Interviewer: What surface does the binder cover on this Mucilaginibacter YhcH/YjgK/YiaL family protein?

The target sequence: MRKTFIYKLACFAILAITANTVFAQKKWTEKTAKAWAEKGEWRNGFKPKLSESVDYLQFAVQYHANKPLWDSVFTYLATTDLQNLPVGTKPISGTNAYGITTDGPLKTFDVSRWEVHEKYIDLQMVIRGKEKMGKMAPPSDAKWATPFNANSDIGFYESSLPGEYFVGDPETLLIFFPKTSHRPAIKTDDGPDRDKKIVVKVKAVPQQ

The starting 72-residue minibinder: MSKKELTEDERDKNAKVLHEYQHLSQSISLEFKGLSPEEKEKRKAEAKEELRRKAKEEGGEPSTVDDFVIEF

Structure prediction before any mutation:
Amino acid sequence: MRKTFIYKLACFAILAITANTVFAQKKWTEKTAKAWAEKGEWRNGFKPKLSESVDYLQFAVQYHANKPLWDSVFTYLATTDLQNLPVGTKPISGTNAYGITTDGPLKTFDVSRWEVHEKYIDLQMVIRGKEKMGKMAPPSDAKWATPFNANSDIGFYESSLPGEYFVGDPETLLIFFPKTSHRPAIKTDDGPDRDKKIVVKVKAVPQQ
Amino acid sequence: MSKKELTEDERDKNAKVLHEYQHLSQSISLEFKGLSPEEKEKRKAEAKEELRRKAKEEGGEPSTVDDFVIEF
């Protein structure tokens, strides 16, 4: 009698814990992730819009996997005087997040390369000017100029495949997640030959 | 040639140094497009020396810089 009652209480507690665990692991779809991104709960005062290039699903997953880190990043971007930020690297959260500010010439297509990371997410935020950025998955037949190296978290390749291209400007944030390559800092047809930009590196939480 | 196995902390510190170099050097590629092969090799050697120094300062592993292929 008492042992049977104890087992029923233990089974209920196990089911409740399991249910809470499943409920806490939000299952995102493209539709629900887009809706979440549009609500702006991630912004922490950051005003620029998301580029149409952003993978909303990866954004929702990564943000919720480490909310304190992402809140620190967007708070930094929202509260820092970006216009007067010096060229160079500034920590936001040790090696988990840091901003790299550049102010210099843009590339033509003929000198631009595809790059990929596996550990860090790129937040690309143009401060002044504008630039074109390419996006694609690395092709299986890529011509690697710099093979990917886990110790540097960088690989570069050349490809004649076109990819997709998007414009970054001071009103538009681009985000490139691990294993999606990007081709940044390309001069637009009608824009300046230079820009000022901050790239925030955010350490990704490994996903299945 | 065996390579030193880095701790995760050392990898993250190396990655930061190399991410910084990668972004700061993106605009340089156009400026140095016309360099001779000899001039490019000199600039690559100087960049690797600087990267080793920065990796040491950050607490990473300078020797792994040699695996990073530098192009202009």
């Amino acid at each position: 009698m008492r042992k049977t009652f104890i087992y029923k209480l233990a089974c209920f507690a196990i089911l409740a814990i399991t249910a809470n665990t499943v409920f806490a692991q939000k299952k995102w779809t493209e539709k629900t992730a887009k809706a979440w991104a549009e609500k702006g709960e991630w912004r922490n005062g950051f005003k620029p819009k998301l580029s149409e290039s952003v993978d909303y699903l990866q954004f929702a997953v990564q943000y919720h996997a480490n909310k304190p880190l992402w809140d620190s990043v967007f708070t930094y971007l929202a509260t820092t005087d970006l216009q007067n930020l010096p060229v160079g690297t500034k920590p936001i959260s040790g090696t988990n997040a840091y901003g790299i500010t550049t102010d210099g010439p843009l590339k033509t297509f003929d000198v631009s390369r595809w790059e990929v990371h596996e550990k860090y997410i790129d937040l690309q935020m143009v401060i002044r000017g504008k630039e074109k950025m390419g996006k694609m998955a690395p092709p299986s037949d890529a011509k690697w100029a710099t093979p990917f190296n886990a110790n540097s978290d960088i690989g570069f390749y050349e490809s004649s495949l076109p990819g997709e291209y998007f414009v970054g400007d001071p009103e538009t944030l681009l985000i490139f997640f691990p294993k999606t390559s990007h081709r940044p800092a390309i001069k637009t047809d009608d824009g300046p030959d230079r820009d000022k930009k901050i790239v925030v590196k955010v350490k990704a939480v490994p996903q299945q | 040639m065996s390579k030193k196995e880095l701790t995760e902390d050392e990898r993250d510190k190396n990655a930061k140094v190399l991410h910084e170099y990668q972004h700061l050097s993106q605009s340089i590629s156009l400026e140095f497009k016309g360099l001779s092969p000899e001039e490019k090799e000199k600039r690559k050697a100087e960049a690797k020396e600087e990267l080793r120094r920065k990796a040491k300062e950050e607490g990473g592993e300078p020797s792994t810089v040699d695996d990073f292929v530098i192009e202009f």

Designer: Its first helix lies across strands and loops that carry the target's nonpolar Ile100, Ile154 and Val199 and charged Glu115, Lys119 and Lys203. All structures and binding outcomes here are computed, not measured.

Interviewer: The first binder mutant combines Asp12Phe, Val69Met and Glu71Pro. What happens?

Designer: Asp12 forms salt bridges with target Lys119 and Lys203, Val69's backbone hydrogen-bonds to target Thr146, and Glu71 is peripheral. Predicted binding is far weaker, with no reliable placement. Losing the salt bridges may contribute.

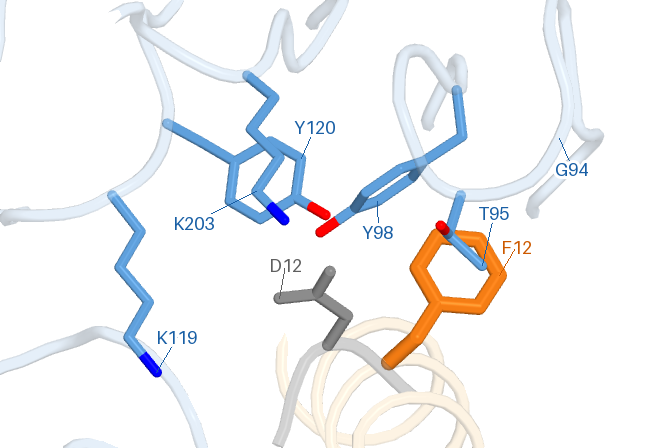
Asp12Phe near target Lys119 and Lys203, with the old side chain gray, the new orange and target residues blue. Here and below, any dashes link polar atoms that lie close in one sampled model; the discussion ignores those that don't recur across predictions.

Interviewer: What about Leu6Ile with Arg11Met?

Designer: Both original residues meet target Asn151, Arg11 through a hydrogen bond. The predicted effect is negative. Ile6 keeps its contact, while Met11 rests against target Ala150. The missing hydrogen bond may matter, as may a lost salt bridge between binder Glu8 and target Lys203.

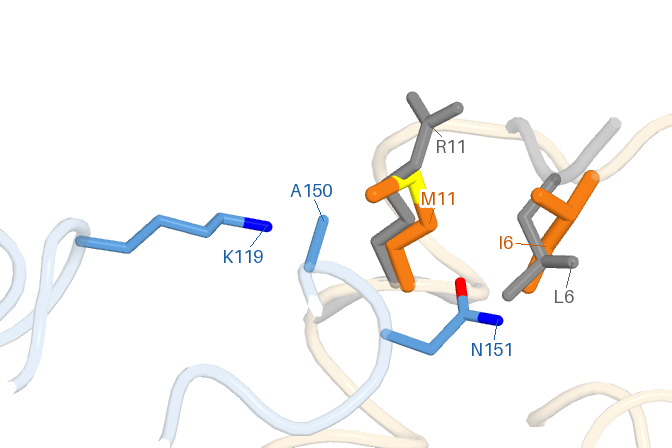
Arg11Met and Leu6Ile near target Ala150 and Asn151.

Interviewer: And Gln22Pro, Leu24Phe and Lys33Ala?

Designer: Gln22 hydrogen-bonds to target Glu115, Leu24 grazes the surface, and Lys33 pairs with target Asp110. The modelled interface deteriorates sharply, leaving no dependable arrangement. Proline plausibly disrupts the helix.

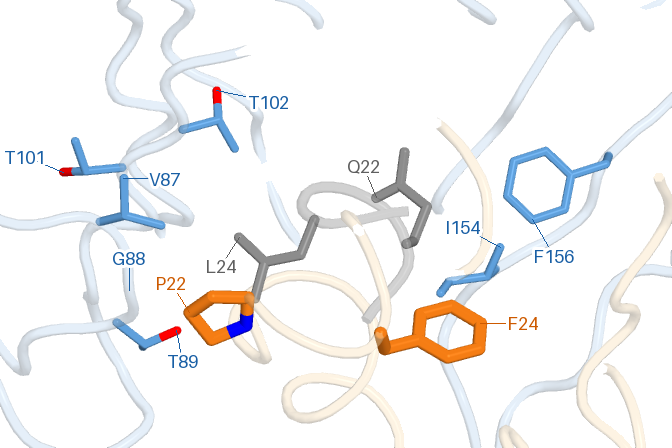
Gln22Pro and Leu24Phe, overlaid on the earlier pose, near target Thr102 and Phe156.

Interviewer: How do Glu8Gln, Gln22Arg and Lys33Gln fare?

Designer: Glu8 pairs with target Lys119 and Lys203, while Gln22 and Lys33 hold the contacts just described. The set is predicted to be very damaging, and placement is uncertain. Neutralizing two salt-bridging residues could be responsible.

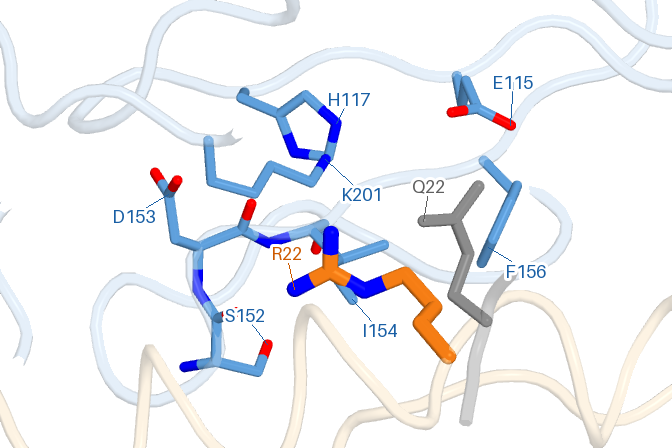
Gln22Arg, overlaid on the earlier pose, near target Glu115 and Ile154.

Interviewer: What of Glu8Ala, His19Tyr and Gln26Arg?

Designer: Glu8 has its lysine partners, His19 hydrogen-bonds to target Tyr98 and Asp153, and Gln26 leans on target Lys107. This mutant is predicted to bind far more weakly. No convincing complex emerges, perhaps partly because tyrosine overfills the histidine's site.

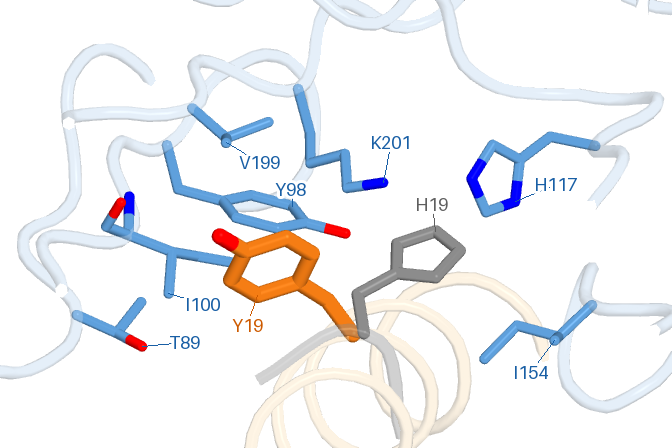
His19Tyr, overlaid on the earlier pose, near target Tyr98 and Lys201.

Interviewer: And His19Asn with Lys33Glu?

Designer: His19 also nestles against target Tyr120, Ile154 and Lys201, and Lys33 against target Val111. The predicted effect is strongly negative, without a trustworthy pose. Asparagine may fill the site poorly, and Glu33 may repel target Asp110.

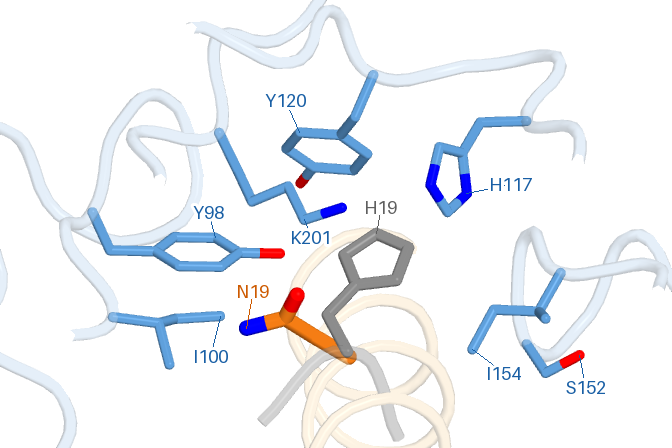
His19Asn, overlaid on the earlier pose, near target Tyr98 and Tyr120.

Interviewer: What follows from Lys16Glu, Glu20Arg and Leu30Ala?

Designer: Lys16 lies against target Tyr98, Glu20 hydrogen-bonds to target Thr89, and Leu30 makes scant contact. Predicted binding is much weaker. With the geometry unresolved, the two charge reversals are only suspects.

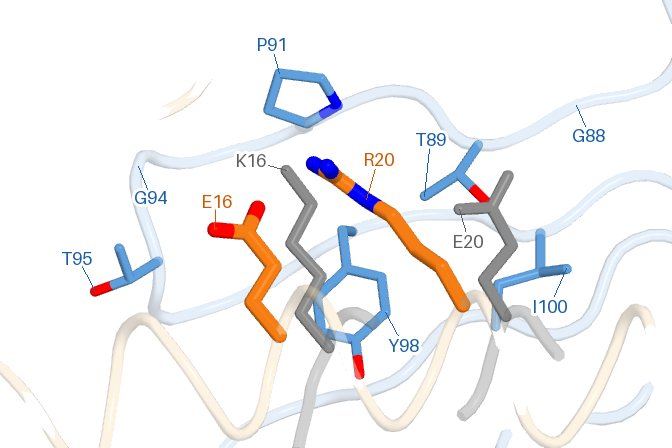
Glu20Arg and Lys16Glu near target Thr89 and Tyr98.

Interviewer: How about Asp12Pro, Ser29Leu and Phe68Trp?

Designer: Asp12 bridges the two target lysines, Ser29 skims target Lys107, and Phe68 covers target Ser152 and Ile154. The modelled interface deteriorates greatly. Leu29 reaches target Val111, but Trp68 makes little contact, and Pro12 loses the salt bridges and probably strains the helix.

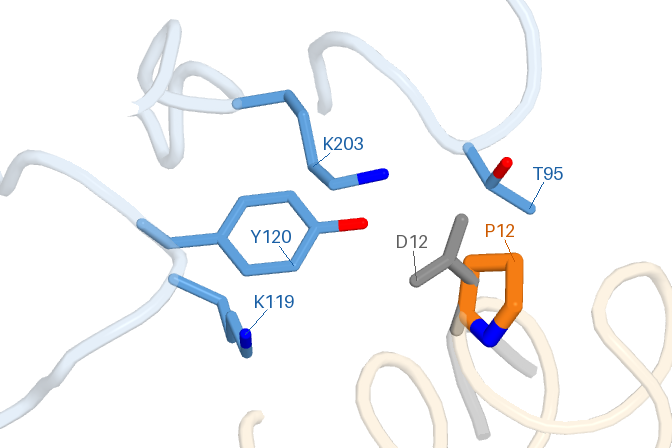
Asp12Pro near target Thr95, Lys119 and Lys203.

Interviewer: And His23Arg, Lys33Gln and Asp67Pro?

Designer: His23 sits on target Ile100 and Val199 and hydrogen-bonds to target Lys201. Lys33 has its salt bridge, and Asp67 is marginal. Together they are predicted to be highly damaging, with no settled placement. Arginine may be a poor match for a nonpolar patch beside a lysine.

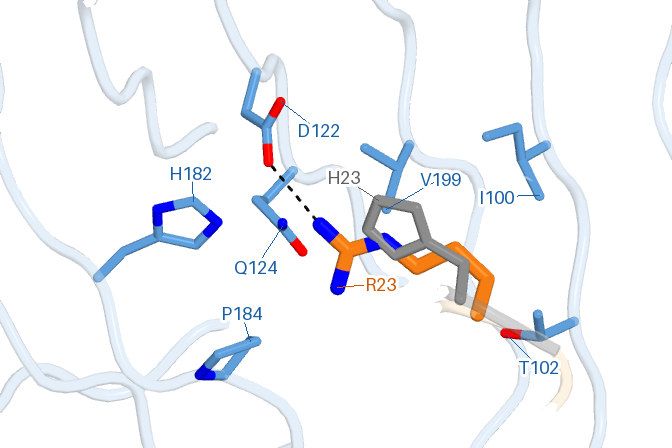
His23Arg near target Ile100 and Val199.

Interviewer: What about Gln22Glu with Thr64Val?

Designer: Gln22 touches target Ile154 and Phe156 as well as Glu115, and Thr64 hardly reaches target Asn151. This mutant is predicted to bind more tightly and replaces the starting design as the running best. Val64 now rests against that asparagine, which may help. Glu22 keeps the phenylalanine contact but faces a like charge in target Glu115, so its contacts don't explain the gain.

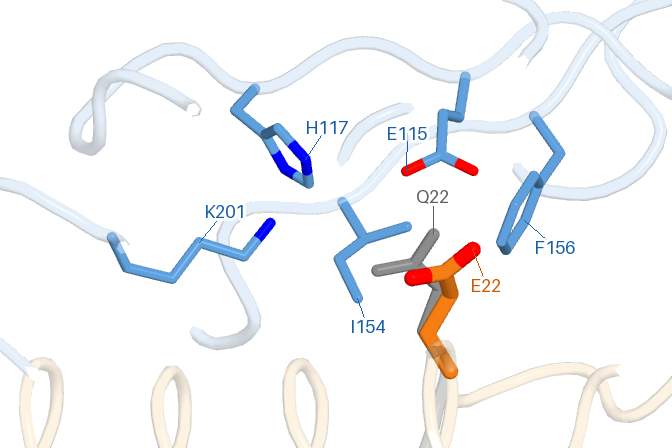
Gln22Glu near target Glu115 and Phe156.

Interviewer: From there, what do Leu6Phe and Glu22Gln do?

Designer: Leu6 touches target Asn151, and Glu22 sits as just described. Predicted binding is far weaker, although Phe6 keeps the contact and Gln22 regains its hydrogen bond to target Glu115. The contacts offer no clear reason, and either mutation could be responsible.

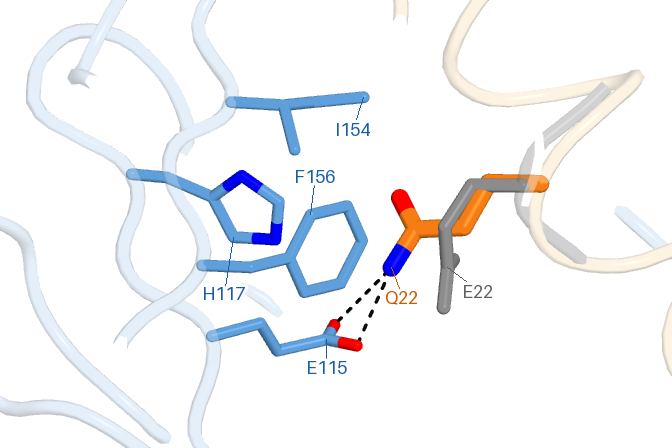
Glu22Gln near target Glu115 and Ile154.

Interviewer: And Asp12Glu, His19Asn and Val69Asp?

Designer: Asp12 holds its salt bridges, His19 its hydrogen bonds, and Val69 lies against target Thr146. The predicted effect is severely negative, and the binder's position is unclear. Every mutant replacing His19 fares badly, suggesting that it matters, though none changes it alone.

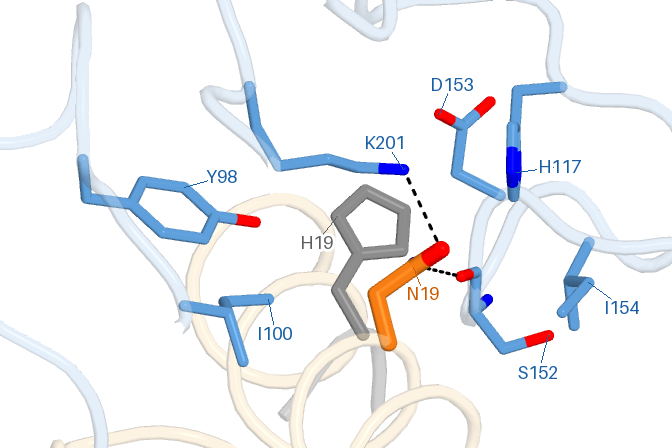
His19Asn near target Tyr98 and Asp153.

Interviewer: What of Ala15Gln, His23Leu and Glu71Asp?

Designer: Ala15 only brushes the target around Ser152, His23 occupies the nonpolar patch, and Glu71 touches target Arg113. The modelled interface improves, making this the running best. Gln15 hydrogen-bonds to the target's Lys119 and Ala150 backbone, Leu23 retains target Ile100 and Val199, and Asp71 makes little contact. Glutamine plausibly fills a polar gap while leucine suits the patch, but their contributions can't be separated.

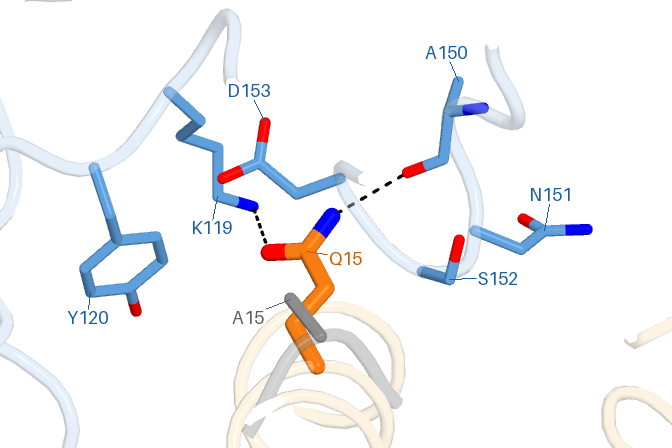
Ala15Gln near target Lys119, Ala150 and Ser152.

Interviewer: How do Glu20Asp, Glu22Ser and Gln26Met fare?

Designer: In the running best, Glu20 hydrogen-bonds to target Thr89 and Gln26 to target Glu115, while Glu22 touches target Ile154 and Phe156. The mutant is predicted to bind much more weakly and lacks a reliable pose. The shorter side chains may fall short of their partners, and methionine cannot replace glutamine's hydrogen bond.

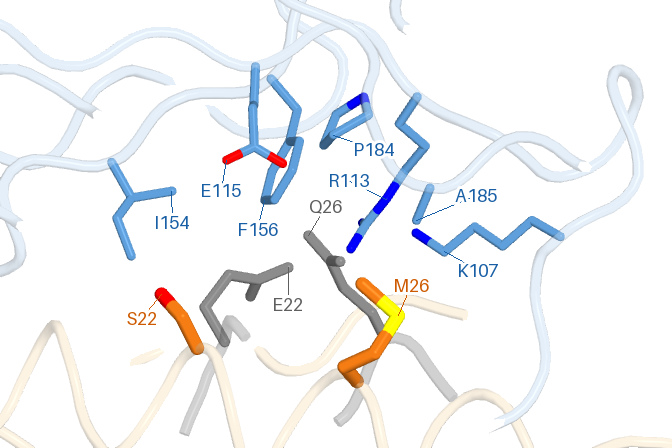
Gln26Met and Glu22Ser, overlaid on the earlier pose, near target Lys107 and Glu115.

Interviewer: And Leu24Arg, Gln26Asn and Leu30Val?

Designer: Both leucines just graze the target, while Gln26 meets target Lys107 and Glu115. The combination is predicted to be advantageous and is carried forward. Asn26 hydrogen-bonds to target Lys107 and touches target Ala185, Val30 settles against target Pro105 and Lys107, and Arg24 stays peripheral. A closer fit around that lysine may explain the gain.

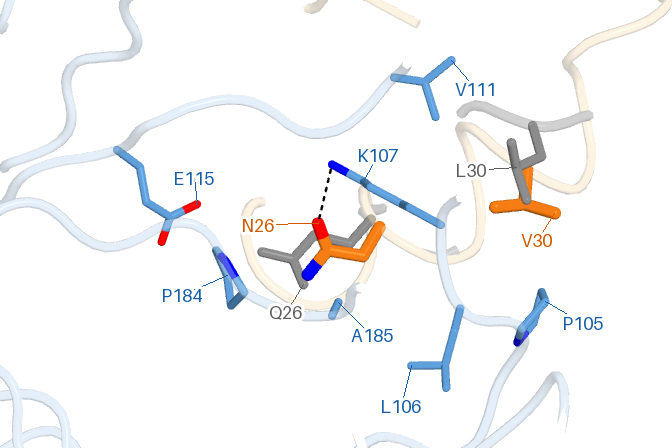
Gln26Asn and Leu30Val near target Pro105, Lys107 and Ala185.

Interviewer: Which design is best overall?

Designer: That one, which is predicted to bind far more tightly than the start, with a confidently modelled interface. It carries Ala15Gln, Gln22Glu, His23Leu, Leu24Arg, Gln26Asn, Leu30Val, Thr64Val and Glu71Asp.

Its sequence: MSKKELTEDERDKNQKVLHEYELRSNSISVEFKGLSPEEKEKRKAEAKEELRRKAKEEGGEPSVVDDFVIDF

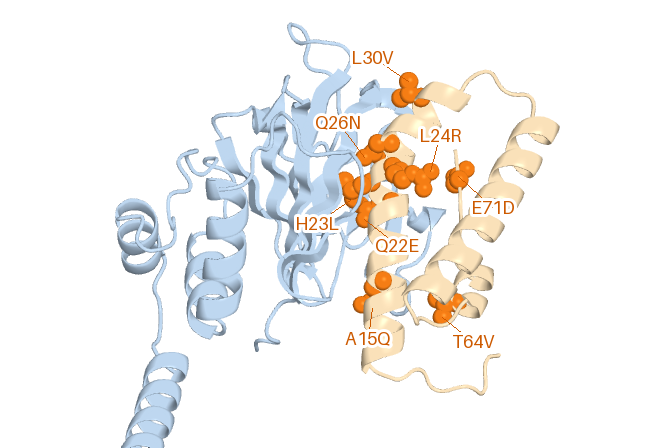
The final complex, with the target pale blue, the binder pale orange and side chains that differ from the start as orange spheres.

Interviewer: So what does this target want from a binder?

Designer: The predictions favor an intact first helix with acidic residues at 8 and 12 facing the target's Lys119 and Lys203 region. They favor hydrogen-bonding side chains along it: Arg11 for target Asn151, Gln15 for target Lys119, His19 for target Tyr98 and Asp153, Glu20 for target Thr89, and Asn26 for target Lys107. Nonpolar Leu23 suits target Ile100 and Val199, and Val30 suits target Pro105, while binder Val64, Phe68 and Val69 add contacts outside the helix. Glutamate at 22 accompanies stronger predicted binding despite its acidic neighbor.

The predictions argue against prolines in that helix, replacing His19, and removing or reversing charges at binder positions 8, 12, 16 and 20. Because the mutations come in groups, each single-position preference remains an inference.